Interviewer: Which surface of the target does this antibody cover?

Designer: A patch of loops, strands and a little helix on the ubiquitin-like domain of the rabbit FUBI-ribosomal protein eS30 fusion protein. It mixes small and hydrophobic residues with several acidic ones.

Interviewer: The target sequence is: MQLFVRAQELHTLEVTGRETVAQIKAHVASLEGIAPEDQVVLLAGTPLEDEATLGQCGVEALSTLEVAGRMLGG

The starting antibody Fv, numbered sequentially along each chain, is: VH: QVQLVQSGAEVKKPGASVKVSCKASGYTFTDFPIHWVRQAPGQGLEWMGYIRPAHGATKYNEKFKGKATMTSDTSASTAYMELSSLRSDDTAVYYCARSGDDTSGWGYWGQGTTVTVSS VL: DIVMTQSPSTLSASVGDRVTITCKASQSIFNLLAWYQQKPGKAPKLLISDASTLQSGVPSRFSGSGSGTEFTLTISSLQPDDFATYFCQQWNSLPLTFGQGTKLEIK

Predicted starting complex, target first:
Amino acid sequence: MQLFVRAQELHTLEVTGRETVAQIKAHVASLEGIAPEDQVVLLAGTPLEDEATLGQCGVEALSTLEVAGRMLGG
Amino acid sequence: QVQLVQSGAEVKKPGASVKVSCKASGYTFTDFPIHWVRQAPGQGLEWMGYIRPAHGATKYNEKFKGKATMTSDTSASTAYMELSSLRSDDTAVYYCARSGDDTSGWGYWGQGTTVTVSS
Amino acid sequence: DIVMTQSPSTLSASVGDRVTITCKASQSIFNLLAWYQQKPGKAPKLLISDASTLQSGVPSRFSGSGSGTEFTLTISSLQPDDFATYFCQQWNSLPLTFGQGTKLEIK
Repeated sequence: MQLFVRAQELHTLEVTGRETVAQIKAHVASLEGIAPEDQVVLLAGTPLEDEATLGQCGVEALSTLEVAGRMLGG
Repeated sequence: QVQLVQSGAEVKKPGASVKVSCKASGYTFTDFPIHWVRQAPGQGLEWMGYIRPAHGATKYNEKFKGKATMTSDTSASTAYMELSSLRSDDTAVYYCARSGDDTSGWGYWGQGTTVTVSS
Repeated sequence: DIVMTQSPSTLSASVGDRVTITCKASQSIFNLLAWYQQKPGKAPKLLISDASTLQSGVPSRFSGSGSGTEFTLTISSLQPDDFATYFCQQWNSLPLTFGQGTKLEIK
């Protein structure tokens, strides 16, 4: 399924739902150079835990994850 | 406009259970989690957990795991929280809340439901 | 869990005063901090999101600042409507946690 990740830019990822939030942070790090420990991943305004899978968080096809942290403005 | 309307006050005896409702309107109910917050008399606020109505996914504060059960009915745009095995220290106001669209923090709150547990 | 510590617990002030309330996090929460105002018998009202973003309908005498571990809420010229209890809340990680509150009283 496709997933959108909004950090400084909008990225489209192909996912299965078995990925962890930590794996999403690592992927964003490779795309934007923001260390995973500087990222907070939010789904509809609520932070997600690193160890949770996308499926456990209720992520659906075409959901948008927001990435916040000290490297992102706003 | 976004509104969260909660069920009315409850008086319960120790050992009973109570189910508080939170009816949402003014937005697509399945797009946002509903959070539950406790405030004991004269005390601060405690986050209890949330439910995501789209799939029923829940996350509980460990402090309330086993005490609280969160459910929702998408056809009624209503979230529920059931408190089991009530004790006098469960006496509190219970709020439901939803985040703002793009921001940290809850811009939308229910009016609160007072639960009083007394013998 | 991230512990949020507010100071002072109680603040006495007069109309027209400038007041500052501090919130400290036990670890970095970046700018993921909200401020709420609560009056007796009412639900909290969101004042400030993301440490410094003023919410719609909130008077401009309210402002927030800080990042990392130390945050402040400032009321530049206190009005009668501002006597209430104020809470900070972190949005960095679960469980979401609040400061213990600051009661702002008329002097």

What kind of evidence are we discussing?

Designer: Every structure and outcome here is a computed prediction, and none is confirmed by experiment.

Interviewer: The start is our working design. What does heavy-chain Arg52 to Ile do?

Designer: It gives a far poorer predicted binder. Arg52, in CDR-H2, rests against target Leu43 and hydrogen bonds to the backbone of target Leu43 and Cys57. An isoleucine side chain cannot make such bonds, which may explain the loss, but the edited antibody is not placed reliably enough to tell.

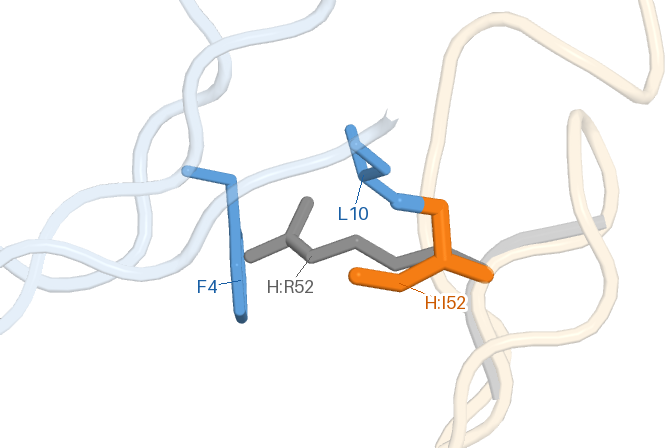
Heavy-chain Arg52 to Ile, with the old binder laid onto the new pose, the old side chain gray, the new one orange, and target Phe4 and Leu10 blue. These views use one predicted model apiece and draw its polar contacts as dashes; a bond that most other predictions lack is treated as absent in the text.

Interviewer: What about light-chain Leu94 to Lys?

Designer: That design ranks far worse. Leu94, in CDR-L3, lies against target Pro47 and Glu49. Lysine might seem a natural partner for the glutamate, but no dependable binding arrangement emerges. Possibly the nonpolar contact matters more here than an opposite charge.

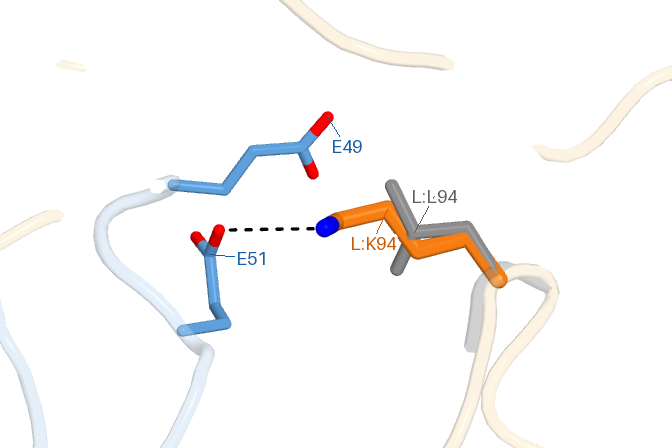
Light-chain Leu94 to Lys, overlaid on the new pose, with target Glu49 and Glu51.

Interviewer: And heavy-chain His35 to Arg?

Designer: The predicted effect is negative. His35, in CDR-H1, touches target Thr46 and hydrogen bonds to it. Arginine is longer and charged, so it may not fit that space, although its contacts remain uncertain. The working design is still the start.

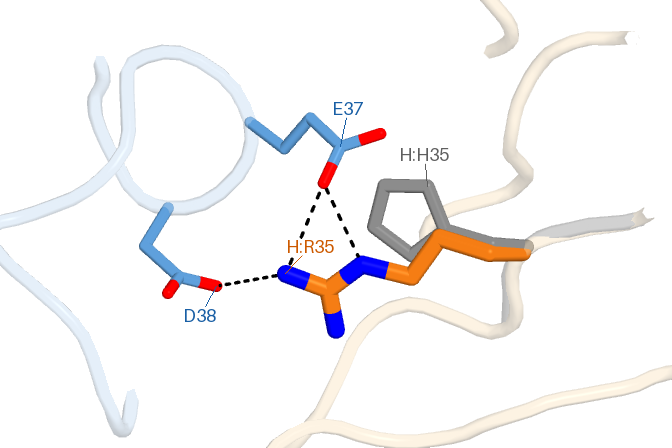
Heavy-chain His35 to Arg, overlaid on the new pose, with target Glu37 and Asp38.

Interviewer: How does light-chain Trp91 to Leu fare?

Designer: It is a far better predicted binder and becomes the working design. The tryptophan, in CDR-L3, presses on target Gly45, whereas leucine only grazes target Leu42, Gly45 and Pro47. Heavy-chain Arg52 also loses its bond to target Cys57, and light-chain Leu94 its contact with target Pro47. Those losses do not explain a gain. One inference is that the bulky ring crowds the target loop, while leucine lets it settle.

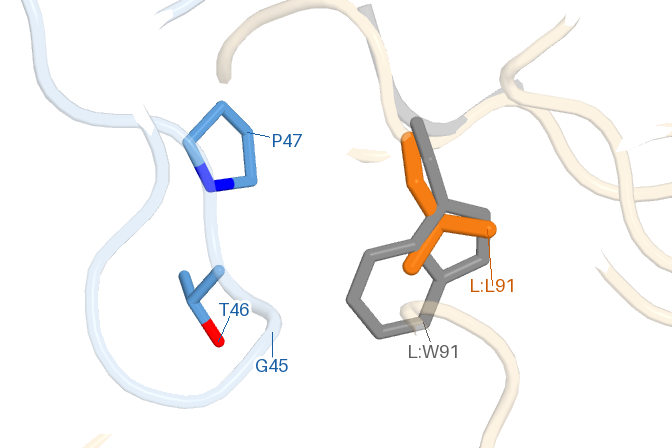
Light-chain Trp91 to Leu, with target Gly45, Thr46 and Pro47.

Interviewer: From there, what happens with light-chain Leu96 to Arg?

Designer: The design ranks far worse. Leu96, also in CDR-L3, sits against the nonpolar ring of target Pro47. With arginine the antibody has no trustworthy placement. Burying a charge beside that ring would plausibly be costly.

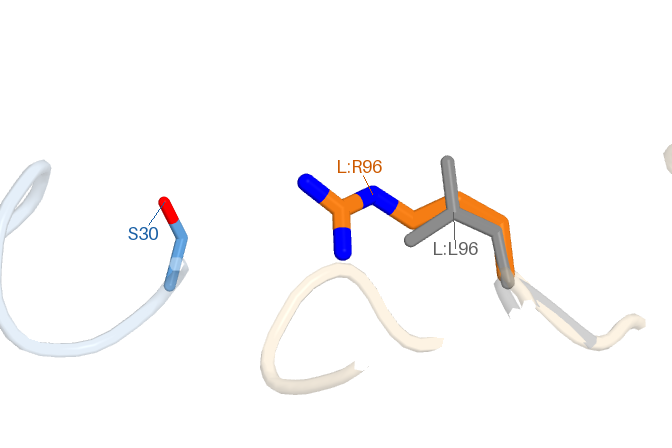
Light-chain Leu96 to Arg, overlaid on the new pose, with target Ser30.

Interviewer: What about heavy-chain His35 to Ser?

Designer: The predicted effect is strongly negative. Histidine's hydrogen bond and packing with target Thr46 disappear, and serine finds no lasting contact. Heavy-chain Arg52 regains its bond to target Cys57 and heavy-chain Ser104 meets target Gly45, without making up the difference. Since both a longer and a shorter residue do worse, histidine's reach and shape appear to suit this spot.

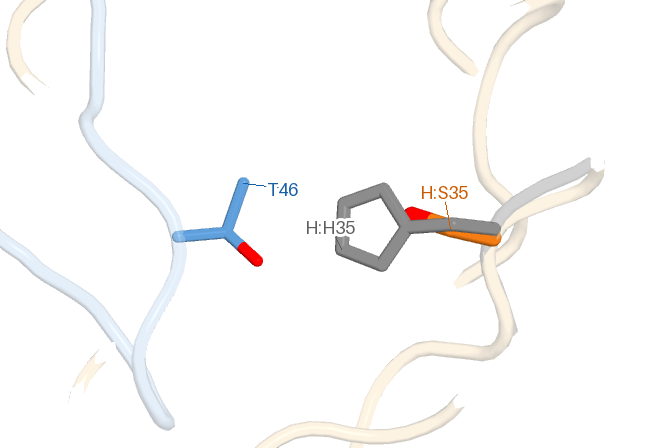
Heavy-chain His35 to Ser, with target Thr46.

Interviewer: And heavy-chain Pro33 to Ser?

Designer: That makes a far poorer predicted binder. Pro33, in CDR-H1, only brushes target Ala44 and Thr46, and serine keeps the faint touch on Thr46. The larger changes lie elsewhere. Heavy-chain Phe32 leaves target Ala44, heavy-chain Arg52 loses its bond to the backbone of target Leu43, and heavy-chain Asp102 comes near the like charge of target Glu66. Proline's rigidity may therefore hold its neighbours in position.

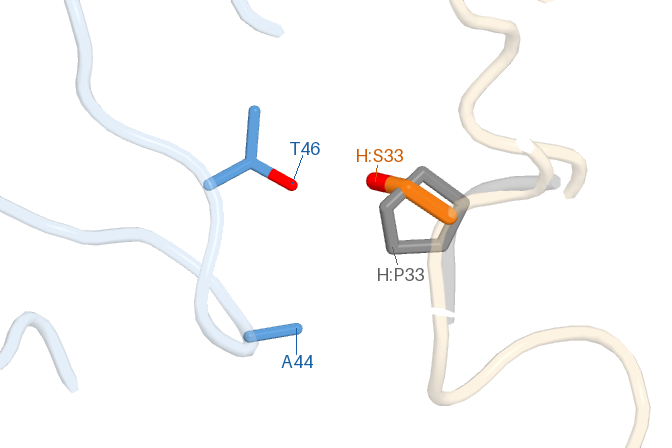
Heavy-chain Pro33 to Ser, with target Ala44 and Thr46.

Interviewer: What does light-chain Leu96 to Tyr do?

Designer: It ranks far worse. Leucine's fit against target Pro47 gives way to a complex too uncertain to interpret. Tyrosine and arginine are both larger and more polar than leucine, which suggests that this position needs a compact hydrophobic side chain.

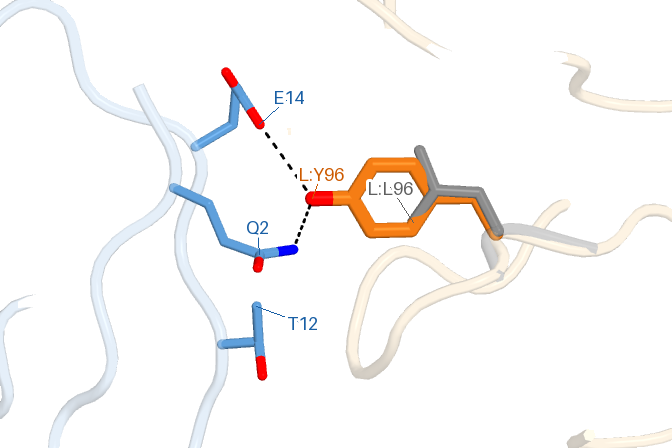
Light-chain Leu96 to Tyr, overlaid on the new pose, with target Gln2, Thr12 and Glu14.

Interviewer: How about heavy-chain His55 to Arg?

Designer: The predicted effect is slightly positive, and the edit joins the working design. His55, in CDR-H2, contacts target Gly58 and Glu60 and hydrogen bonds to the latter. Arginine still lies against Glu60, now with a salt bridge, and bonds to the backbone of target Val59. Heavy-chain Arg52 also recovers its bond to target Cys57. A long, positive side chain seems to suit this acidic spot.

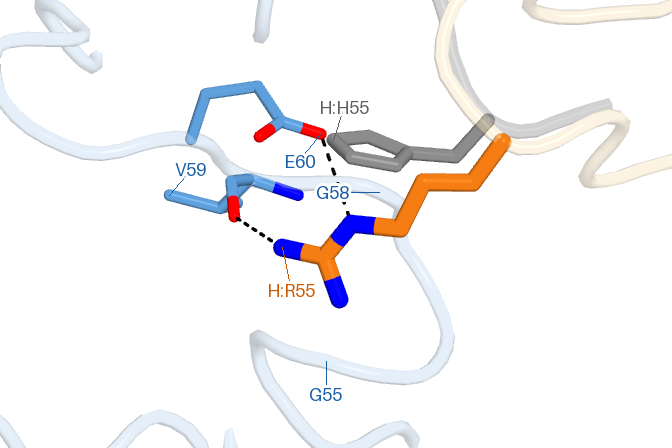
Heavy-chain His55 to Arg, with target Gly58, Val59 and Glu60.

Interviewer: What follows from heavy-chain Arg52 to Asn?

Designer: The result is a far poorer predicted binder. Asparagine bonds to the backbone of target Cys57 and Gly58, but gives up both of arginine's interactions with target Leu43. Heavy-chain Arg55 loses its salt bridge to target Glu60 while meeting target Gly58, and heavy-chain Ala57 settles against target Cys57. Together with the isoleucine result, this suggests that position 52 needs both length and a hydrogen bond donor to engage Leu43.

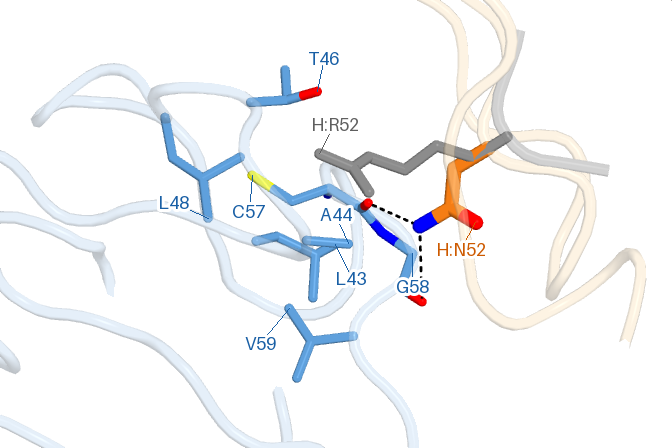
Heavy-chain Arg52 to Asn, with target Leu43, Cys57 and Gly58 among the residues drawn.

Interviewer: And light-chain Leu91 to Trp?

Designer: This reversal ranks far worse, so leucine stays. Its glancing contacts with target Leu42, Gly45 and Pro47 are replaced by the ring lying on Gly45. Heavy-chain Thr103 gains contact with target Leu42, while heavy-chain Phe32 comes off target Ala44. Leucine is thus preferred in both backgrounds, which fits the crowding idea without proving it.

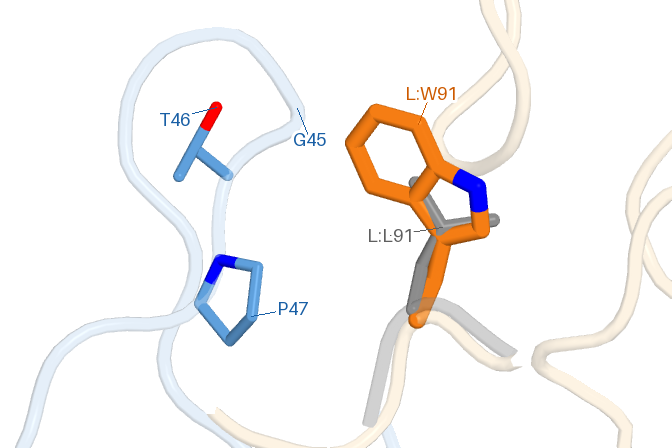
Light-chain Leu91 to Trp, with target Gly45, Thr46 and Pro47.

Interviewer: How does light-chain Phe30 to Leu fare?

Designer: It ranks about the same, and the working design keeps phenylalanine. Phe30, in CDR-L1, covers target Asp38, Val40, Gly69 and Arg70. Leucine covers much the same area, trading Asp38 for target Ala68, while light-chain Leu32 picks up target Leu42. Hydrophobic coverage appears to be enough, with or without an aromatic ring.

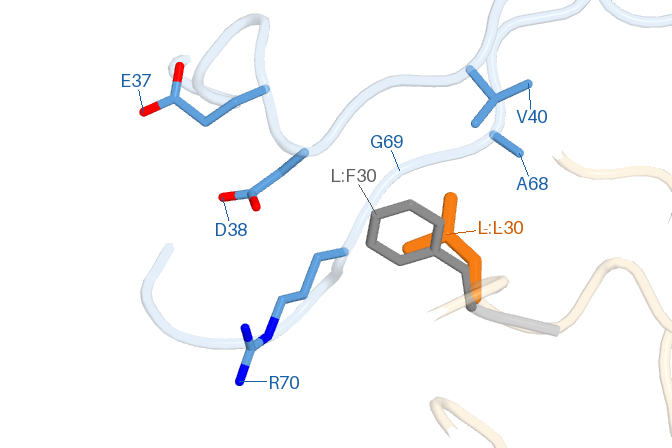
Light-chain Phe30 to Leu, with target Asp38, Val40, Ala68, Gly69 and Arg70.

Interviewer: What about light-chain Ser93 to Met?

Designer: Here the predicted effect is strongly negative. Ser93, in CDR-L3, makes only slight contact with target Pro47, and the methionine design cannot be positioned with confidence. So faint a contact does not account for the loss. A larger side chain might disturb the loop that carries light-chain Leu91, Leu94 and Leu96.

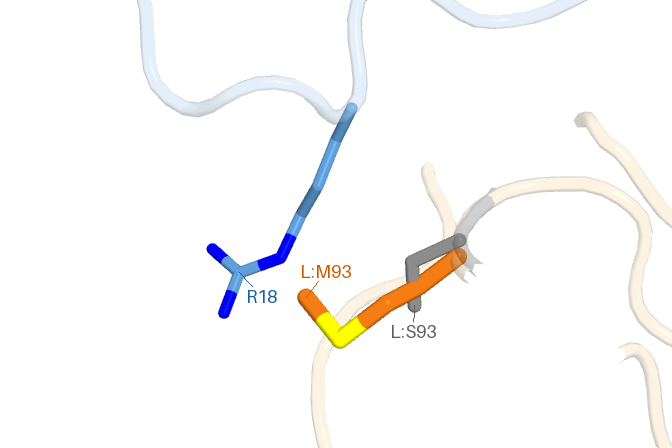
Light-chain Ser93 to Met, overlaid on the new pose, with target Arg18.

Interviewer: And heavy-chain Arg55 to Lys?

Designer: The predicted effect is roughly neutral, and arginine stays. Lysine still rests on target Glu60, but lacks the salt bridge and the bond to the backbone of target Val59. That argues against crediting either interaction for arginine's small edge over histidine. What lysine and arginine share, length and positive charge near the glutamate, may be sufficient.

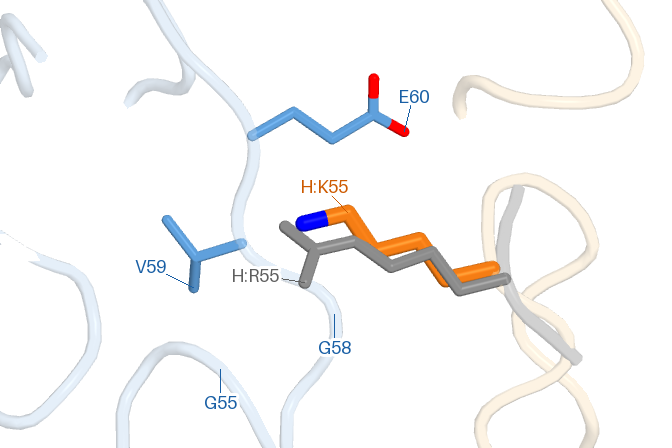
Heavy-chain Arg55 to Lys, with target Gly58, Val59 and Glu60.

Interviewer: What does heavy-chain Ala57 to Thr do?

Designer: It yields a slightly better predicted binder and is carried forward. Ala57, in CDR-H2, scarcely reaches target Gln56, whereas threonine sits against target Gly58. Glycine leaves its backbone exposed, and the modestly larger threonine probably fills some of the space above it.

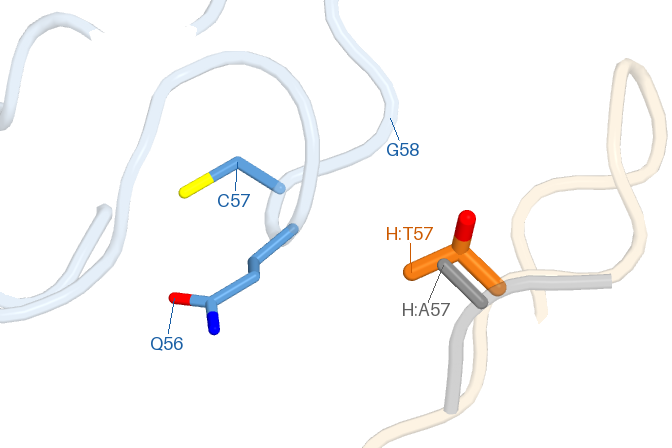
Heavy-chain Ala57 to Thr, with target Gln56, Cys57 and Gly58.

Interviewer: Which design ranks best overall?

Designer: The one combining light-chain Trp91 to Leu, heavy-chain His55 to Arg and heavy-chain Ala57 to Thr. It is a far better predicted binder than the start, with a confidently modelled interface, and the light-chain edit is the largest step.

Its sequence is: VH: QVQLVQSGAEVKKPGASVKVSCKASGYTFTDFPIHWVRQAPGQGLEWMGYIRPARGTTKYNEKFKGKATMTSDTSASTAYMELSSLRSDDTAVYYCARSGDDTSGWGYWGQGTTVTVSS VL: DIVMTQSPSTLSASVGDRVTITCKASQSIFNLLAWYQQKPGKAPKLLISDASTLQSGVPSRFSGSGSGTEFTLTISSLQPDDFATYFCQQLNSLPLTFGQGTKLEIK

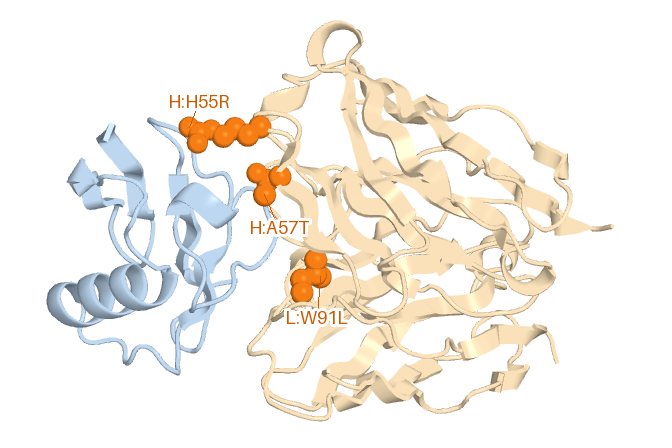
The whole final complex, with the target pale blue, the binder pale orange and the side chains that differ from the start as orange spheres.

Interviewer: So what does this target want from a binder?

Designer: The predictions favor a close, uncrowded fit around the target loop from Leu43 to Glu49. On the heavy chain, that means Arg52 reaching the backbone of target Leu43, His35 bonding to target Thr46, and Pro33 apparently supporting the arrangement. On the light chain, it means medium-sized hydrophobic leucines at 91, 94 and 96, with a small serine at 93. Heavy-chain Phe32 and Ser99 also meet target Ala44, heavy-chain Tyr50 meets target Thr46, and heavy-chain Lys59 pairs with target Glu49, though no edit tests them.

Away from that loop there seems to be more freedom. Light-chain position 30 accepts phenylalanine or leucine, heavy-chain 55 accepts either long positive residue near target Glu60, and heavy-chain 57 slightly prefers threonine to alanine. The predictions disfavor bulky or charged replacements in CDR-L3, and edits that give up the heavy-chain hydrogen bonds to target Leu43 and Thr46, even when new contacts appear elsewhere.